# Reading a nanobody interface on a HupH domain

The nanobody covers a mostly helical surface of a HupH hydrogenase expression protein C-terminal domain-containing protein from Gammaproteobacteria. Histidines and charged side chains line this surface beside a small hydrophobic patch. All structures and binding effects here are model predictions, and experiments might show otherwise.

Target sequence: MTVLDNIKIVVEPAVISELTENTLPLLHEIRHALIRLAESGESTILDLQAIPFGPGDEDRLLSFLGTGEVSATVNALGETKIFETQYPAVWLVEHKNPELSRVALQIEVTQVPTILMTQNADILDSIALIGETLEQSNAEF

Starting nanobody: QVQLVESGGGLVQAGGSLRLSCAASGFTVNSYNMYWYRQAPGKEREWVAAILPNSTYTEYADSVKGRFTISRDNAKNTVYLQMNSLKPEDTAVYYCYVFVGTTYWGQGTQVTVSA

Structure prediction before any mutation:
């Protein structure tokens, strides 16, 4: 481990490690995304697949972020797991294909991750489906 | 084709001042967080300053707070780092950074502060 772990503003206690030039900037981006969320309600998504990580950098970032109180799983065309990190409003979103291979990893800074928000089209579908069910119940009475 | 080009580095005596420039292309500097980082010989790269989009919100590392000022000129699509009261500990290569879909670094500019 290097002395960088003790100098960094991102507080890498175990961070002594082999940080690359891209892990520290991401932590700053997350912190500033939280500031924008707090001030204007603006949400941010960071696509970690687009980032040229060095060996071990992803694991270090994820270890720094840790886990929080909330997790969710969305099962559709493959599995999406959503974890709140130990920093409220900072979420980890992992998409896997049906073969359980990761196809995306994102950090989403928001009150509620986008994938958990019901889309308008699905709301309209629910209106219709419940209405059909209620018609069946009325016919039984 | 996001590109960042730093300039304005050089040799200066302790107590002196320099202004660094980061000329950006391929994106608008007012729309993204813009950062300065630095890397001294034998040390890892460290954060120096940030300026947030559409605002005057700026932030600094404790080691430079009160001496350095980050700013931007939207007409020139350029970010600046004004460095005052320079110390030998400020000797480093200074890098401009932005995240626009992915990470982009400039080539860096050398600042050397002699005792």
């Amino acid at each position: 481990m290097t002395v960088l772990d003790n100098i960094k503003i991102v507080v890498e206690p175990a961070v002594i490690s082999e940080l690359t030039e891209n892990t520290l900037p991401l932590l700053h981006e997350i912190r500033h995304a939280l500031i924008r969320l707090a001030e204007s309600g603006e949400s941010t998504i960071l696509d970690l697949q687009a980032i040229p990580f060095g060996p071990g950098d992803e694991d270090r970032l994820l270890s720094f972020l840790g886990t929080g109180e909330v997790s969710a799983t969305v099962n559709a065309l493959g599995e999406t797991k959503i974890f709140e990190t130990q920093y409220p409003a900072v979420w980890l979103v992992e998409h896997k294909n049906p073969e359980l291979s990761r196809v995306a990893l994102q950090i989403e800074v928001t009150q509620v991750p986008t994938i958990l928000m019901t889309q308008n089209a699905d709301i309209l579908d629910s209106i219709a489906l419940i209405g059909e069910t209620l018609e069946q119940s009325n016919a039984e009475f | 084709q996001v590109q960042l080009v730093e300039s304005g580095g050089g040799l200066v005596q302790a107590g002196g001042s320099l202004r660094l420039s980061c000329a950006a292309s391929g994106f608008t500097v007012n729309s993204y967080n813009m950062y300065w980082y630095r890397q001294a010989p034998g040390k890892e790269r460290e954060w120096v300053a940030a300026i947030l989009p559409n605002s005057t919100y700026t932030e600094y590392a404790d080691s430079v707070k009160g001496r350095f000022t980050i700013s931007r000129d939207n007409a020139k699509n350029t970010v600046y780092l004004q460095m005052n009261s320079l110390k030998p500990e400020d000797t480093a290569v200074y890098y401009c950074y932005v995240f626009v879909g992915t990470t982009y670094w400039g080539q860096g500019t050398q600042v050397t502060v002699s005792a």

Numbering runs sequentially along each chain, with no antibody scheme. Swaps are always in the binder, and each variant is built on and compared with the best design so far.

## The helix around the target's His32

The binder's Tyr35, in CDR1, lies against the target's His28, Glu29 and His32, hydrogen-bonding to His32 and the His28 backbone. What does Y35N do to affinity? It lowers predicted affinity. Asn35 only grazes Glu29 and His32, probably being too short to replace the ring. New contacts from the binder's Trp47 to His32 and Tyr97 to Glu29 do not compensate.

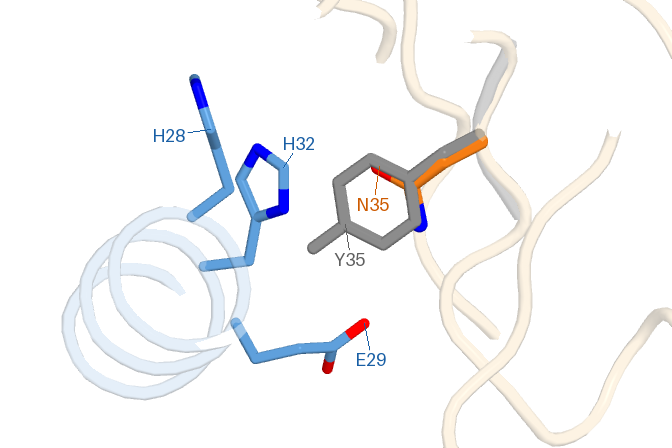
Y35N beside the target's His28, Glu29 and His32, with the old side chain gray, the new one orange and target residues blue. In every panel, a dashed line is a polar contact in that particular model; the discussion ignores those that don't recur across predictions.

Leu52, in CDR2, rests on the target's His32. Is binding lost with L52I? Yes, predicted binding declines, and no reliable pose emerges. Isoleucine branches closer to the backbone, which may fit poorly here.

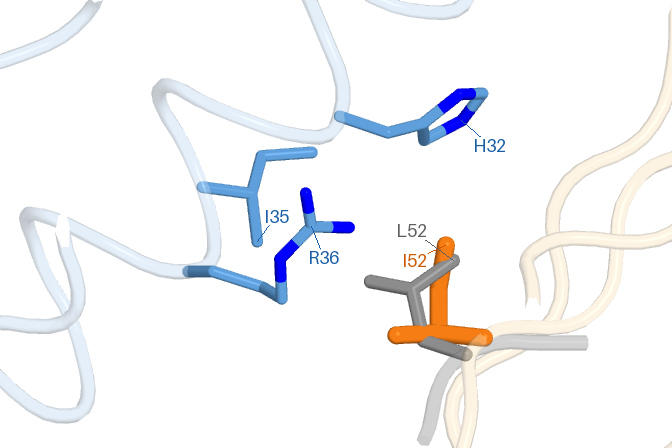
L52I with the target's His32, Ile35 and Arg36.

The binder's Asn33 hydrogen-bonds to the target's Glu29, Tyr97 touches Pro25, and Phe99 contacts Leu26, Glu29, Leu46 and Ile51. How does N33Q+Y97F+F99L affect recognition? Predicted recognition suffers badly. The binder cannot be placed with confidence, and no single swap can be blamed.

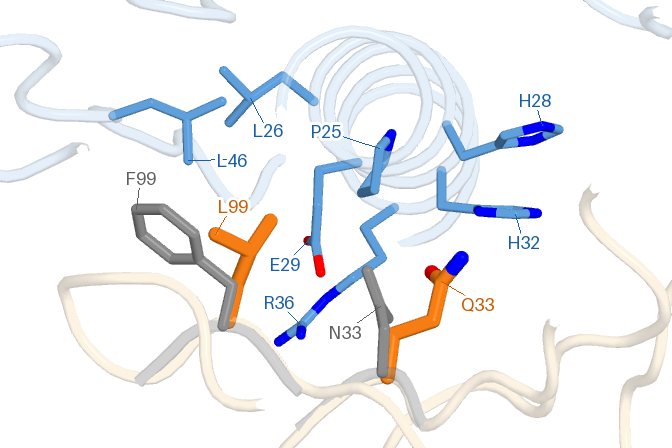
F99L and N33Q, laid onto the earlier pose, with the target's Pro25, Leu26, His28, Glu29, His32, Arg36 and Leu46.

Ser31, in CDR1, has no steady contact with the target. What does S31L do to affinity? Computed affinity falls. Leu31 finds no lasting partner either, so the contacts leave this unexplained.

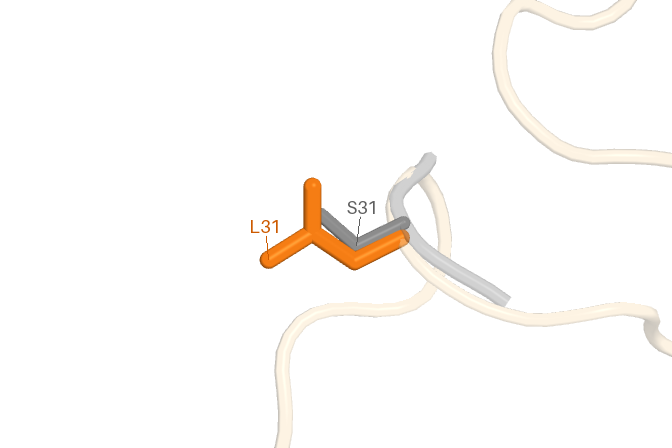
S31L, with no target residue near enough to draw.

Ser31 sits clear of the target, Leu52 touches its His32, and the binder's Glu59 forms a salt bridge with Arg31 and a hydrogen bond to His32. Is binding lost with S31G+L52Y+E59D? Yes, modelled binding drops steeply, leaving no trustworthy pose. Two swaps alter neighbours of His32, but their effects cannot be separated.

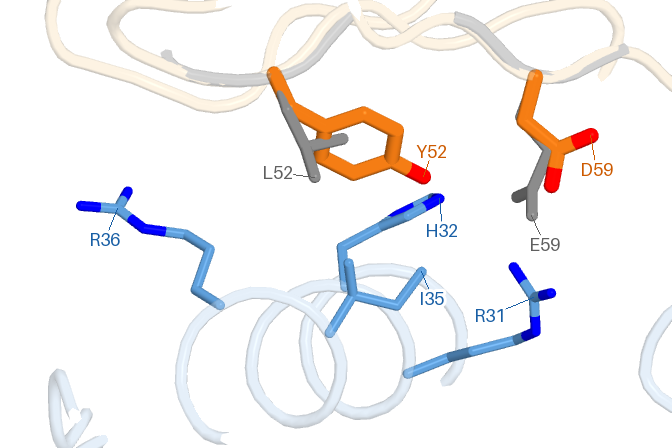
L52Y and E59D, laid onto the earlier pose, with the target's Arg31, His32, Ile35 and Arg36.

## The hydrophobic patch and the charged rim

Phe99, in CDR3, spans the target's Leu26, Glu29, Leu46 and Ile51. How does F99L alone affect recognition? Predicted recognition improves, and this becomes the best design so far. Leu99 keeps Glu29 and Leu46. The binder's Tyr97 now reaches Glu29 and Thr103 reaches Ile51, while Arg45 stops packing on Glu21. A smaller hydrophobic side chain may let CDR3 settle better. The earlier triple's loss therefore seems to involve N33Q or Y97F.

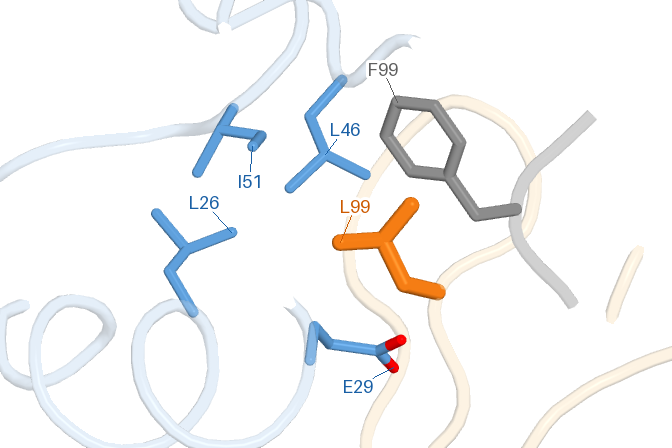
F99L with the target's Leu26, Glu29, Leu46 and Ile51.

In CDR2, Pro53 leans on the target's Arg36, and Glu59 holds Arg31 and His32. What does P53K+E59D do to affinity? It raises predicted affinity, and both swaps join F99L. Lys53 forms a salt bridge with the target's Glu42 and packs on Arg36 despite their like charges, also hydrogen-bonding to it through the backbone. Asp59 keeps both of the glutamate's interactions. Elsewhere, the binder's Tyr35 releases His28, and Asn33 loses a hydrogen bond to Arg36. The new salt bridge may help, but neither swap is tested alone.

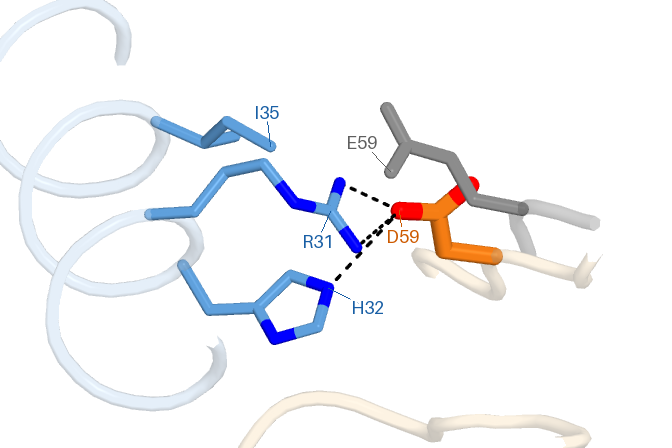
E59D with the target's Arg31, His32 and Ile35.

## The centre of the binding face

The binder's Tyr35 now contacts the target's Glu29 and His32, Tyr57 touches Ile35, and Leu99 rests on Glu29. Is binding lost with Y35F+Y57R+L99G? Yes, predicted binding falls sharply, with no dependable pose. The variant removes a hydrogen-bonding hydroxyl, an aromatic ring and a hydrophobic side chain, any of which could matter.

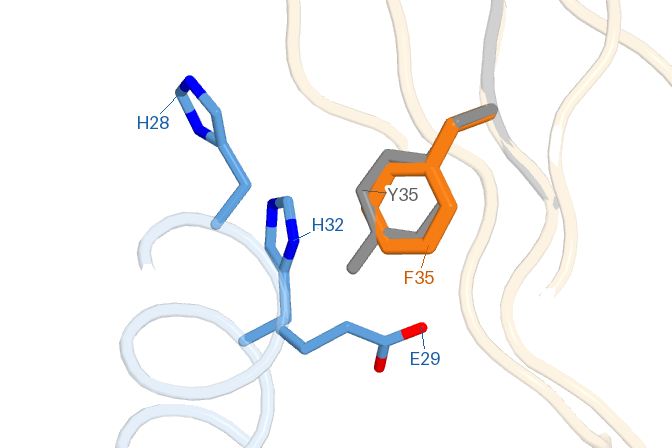
Y35F, laid onto the earlier pose, with the target's His28, Glu29 and His32.

Tyr35 lies on the target's Glu29 and His32, while the binder's Gly101 just brushes Ala50 and Ile51. How does Y35A+G101Y affect recognition? Modelled recognition is much poorer, and the pose is uncertain. Alanine may leave a hollow, or the added tyrosine may crowd CDR3.

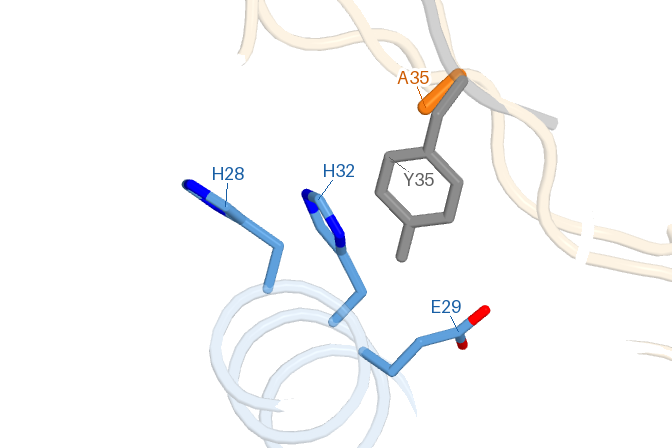
Y35A, laid onto the earlier pose, with the target's His28, Glu29 and His32.

Alongside Tyr35's grip on the target's Glu29 and His32, Ser55 skims Arg36, and Asp59 bonds to Arg31 and His32. What does Y35L+S55M+D59F do to affinity? It greatly lowers predicted affinity, and no convincing pose appears. Neither Leu35 nor Phe59 can supply its predecessor's polar bonds, a plausible joint cause.

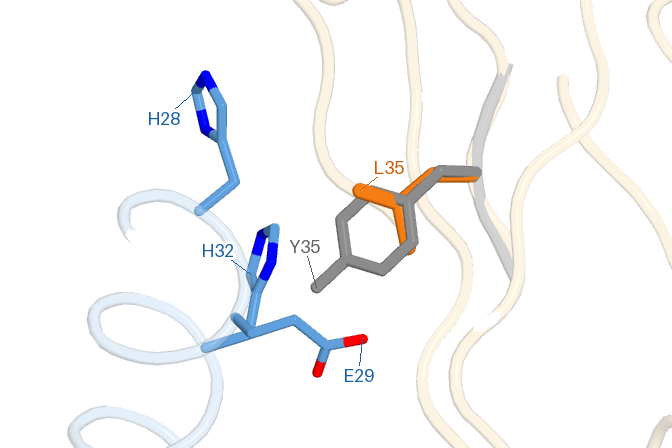
Y35L, laid onto the earlier pose, with the target's His28, Glu29 and His32.

## Where CDR1 and CDR3 meet the helix

Thr103, in CDR3, touches and hydrogen-bonds to the target's Asn22. Is binding lost with T103M? No, predicted binding is preserved, though the swap is not adopted. Met103 lies on the target's Leu26 and Ile51 instead, apparently trading a polar bond for hydrophobic contact of similar worth.

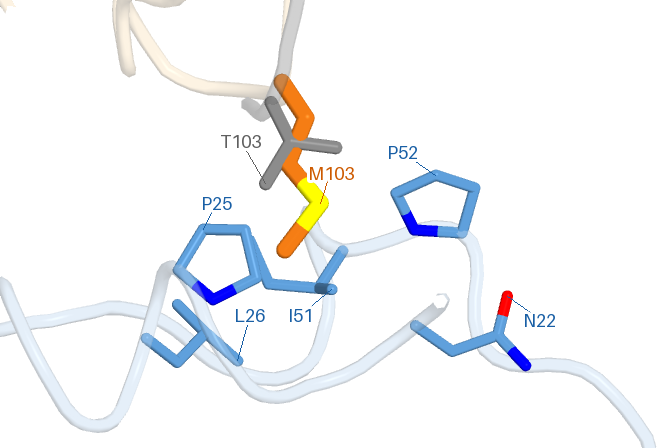
T103M with the target's Asn22, Pro25, Leu26, Ile51 and Pro52.

The binder's Asn33 hydrogen-bonds to the target's Glu29. How does N33D affect recognition? Computed recognition looks essentially the same, so the best design so far stands. Asp33 gains a salt bridge with the target's Arg36 but sits near the negative Glu29, and the binder's Lys53 loses its backbone bond to Arg36. These effects may cancel.

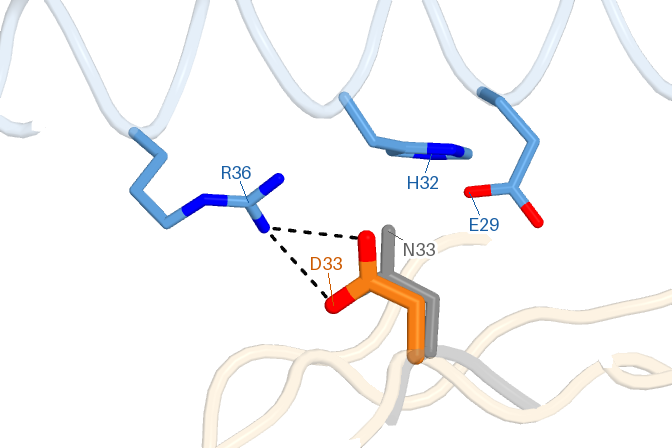
N33D with the target's Glu29, His32 and Arg36.

The binder's Leu99 rests on the target's Glu29. What does L99P do to affinity? Predicted affinity plunges, and the pose becomes unreliable. Proline restricts the backbone and lacks an amide hydrogen, so it may distort CDR3.

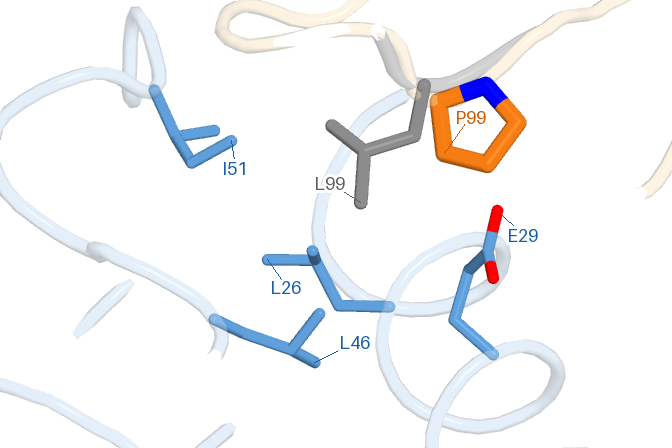
L99P, laid onto the earlier pose, with the target's Leu26, Glu29, Leu46 and Ile51.

Asn33 and Leu99 both contact the target's Glu29, while the binder's Asn54 grazes Arg36. Is binding lost with N33R+N54G+L99P? Yes, modelled binding declines severely, again without a clear pose. L99P alone causes a large loss, so this reveals little about the other swaps.

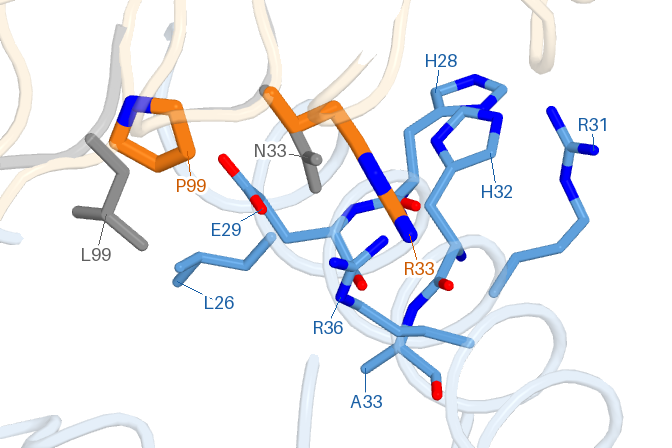
L99P and N33R, laid onto the earlier pose, with the target's Leu26, His28, Glu29, Arg31, His32, Ala33 and Arg36.

The binder's Asn33 bonds to the target's Glu29, Tyr97 touches Pro25, and Thr103 bonds to Asn22. How does N33D+Y97N+T103M affect recognition? Predicted recognition improves, and all three swaps carry forward. Asp33 again pairs with Arg36 near Glu29, and Lys53 again loses its backbone bond. Asn97 scarcely reaches Pro25, while Met103 covers Asn22, Pro25 and Leu26. The binder's Tyr35 regains His28, and Leu99 reaches Ile51. Shrinking residue 97 may make room for this repacking. The other two swaps are neutral separately, but Y97N is never tested alone, so the credit belongs to the combination.

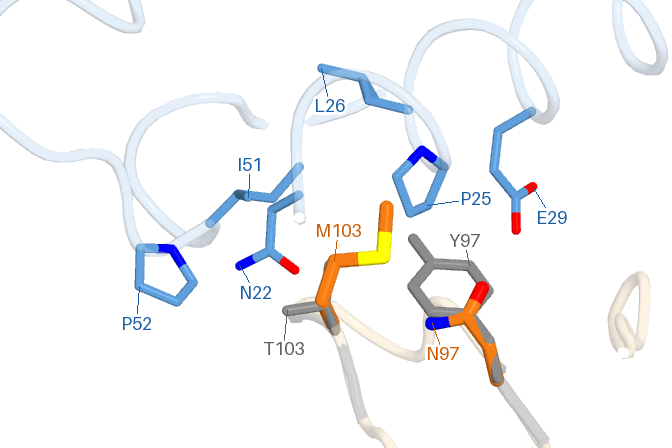
T103M and Y97N with the target's Asn22, Pro25, Leu26, Glu29, Ile51 and Pro52.

## CDR2 and its neighbours

Tyr35 contacts the target's His28, Glu29 and His32, and the binder's Lys53 lies against Arg36 while pairing with Glu42. What does Y35L+K53Y do to affinity? It cuts predicted affinity heavily, with no credible pose. Losing the tyrosine's hydrogen bonds, the lysine's salt bridge or both could explain this.

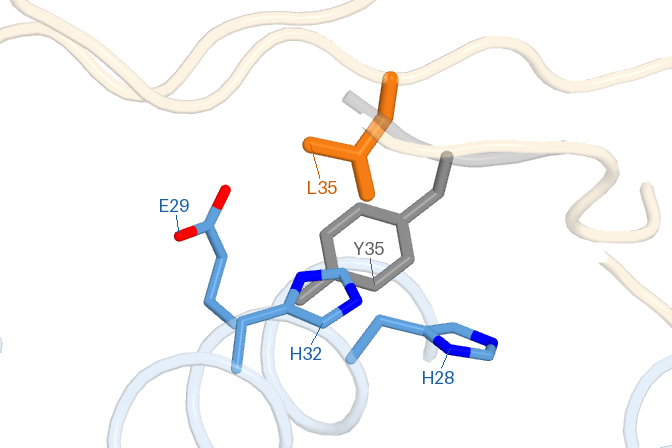
Y35L with the target's His28, Glu29 and His32.

The binder's Leu52 touches the target's His32, and Thr102 hydrogen-bonds to the backbone of Ala50. Is binding lost with L52Y+T102S? Yes, predicted binding declines greatly. Ser102 keeps the bond, and Tyr52 reaches both His32 and Ile35. However, the binder's Tyr57 loses Ile35, Asp59 its bond to His32, and Tyr35 its bond to His28. The larger ring may displace its neighbours, though T102S could contribute.

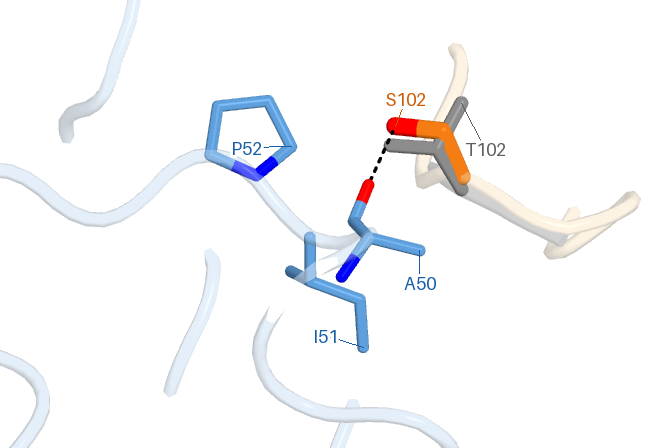
T102S with the target's Ala50, Ile51 and Pro52.

## What this surface asks of a binder

The best design overall carries N33D+P53K+E59D+Y97N+F99L+T103M. It is predicted to bind far better than the starting nanobody, with a confidently modelled interface.

Final sequence: QVQLVESGGGLVQAGGSLRLSCAASGFTVNSYDMYWYRQAPGKEREWVAAILKNSTYTDYADSVKGRFTISRDNAKNTVYLQMNSLKPEDTAVYYCNVLVGTMYWGQGTQVTVSA

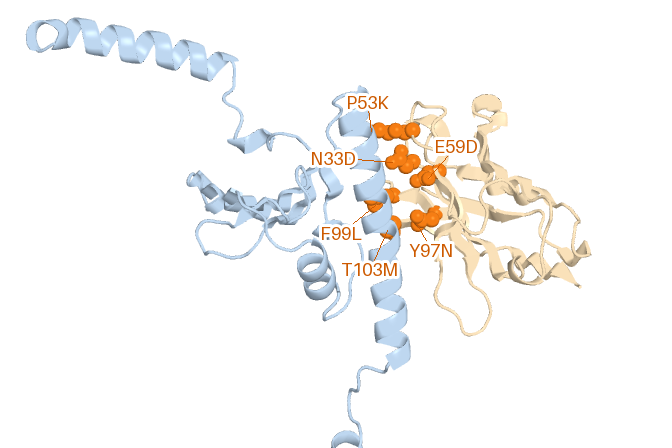
The final complex, with the target pale blue, the binder pale orange and side chains that differ from the start as orange spheres.

At the centre, the predictions favor tyrosine at binder position 35, whose ring and hydroxyl engage the target's His28, Glu29 and His32. Every variant replacing it fares worse, although only asparagine is tested alone. Leucine suits position 52, against His32, and is preferred to phenylalanine at 99, against Glu29 and Ile51.

Around the rim, they favor complementary charges: an acid at binder position 59 for the target's Arg31, and Lys53, introduced together with Asp59, for Glu42. Asp33, facing Arg36, and Met103, over Pro25 and Leu26, bring a gain only in combination with the smaller Asn97. The binder's Tyr37, Trp47, Tyr57, Thr102 and Trp105 complete the interface, though none is tested singly.

The predictions argue against proline at binder position 99, isoleucine at 52, leucine at 31 and shortening Tyr35, and more tentatively against tyrosine at 52.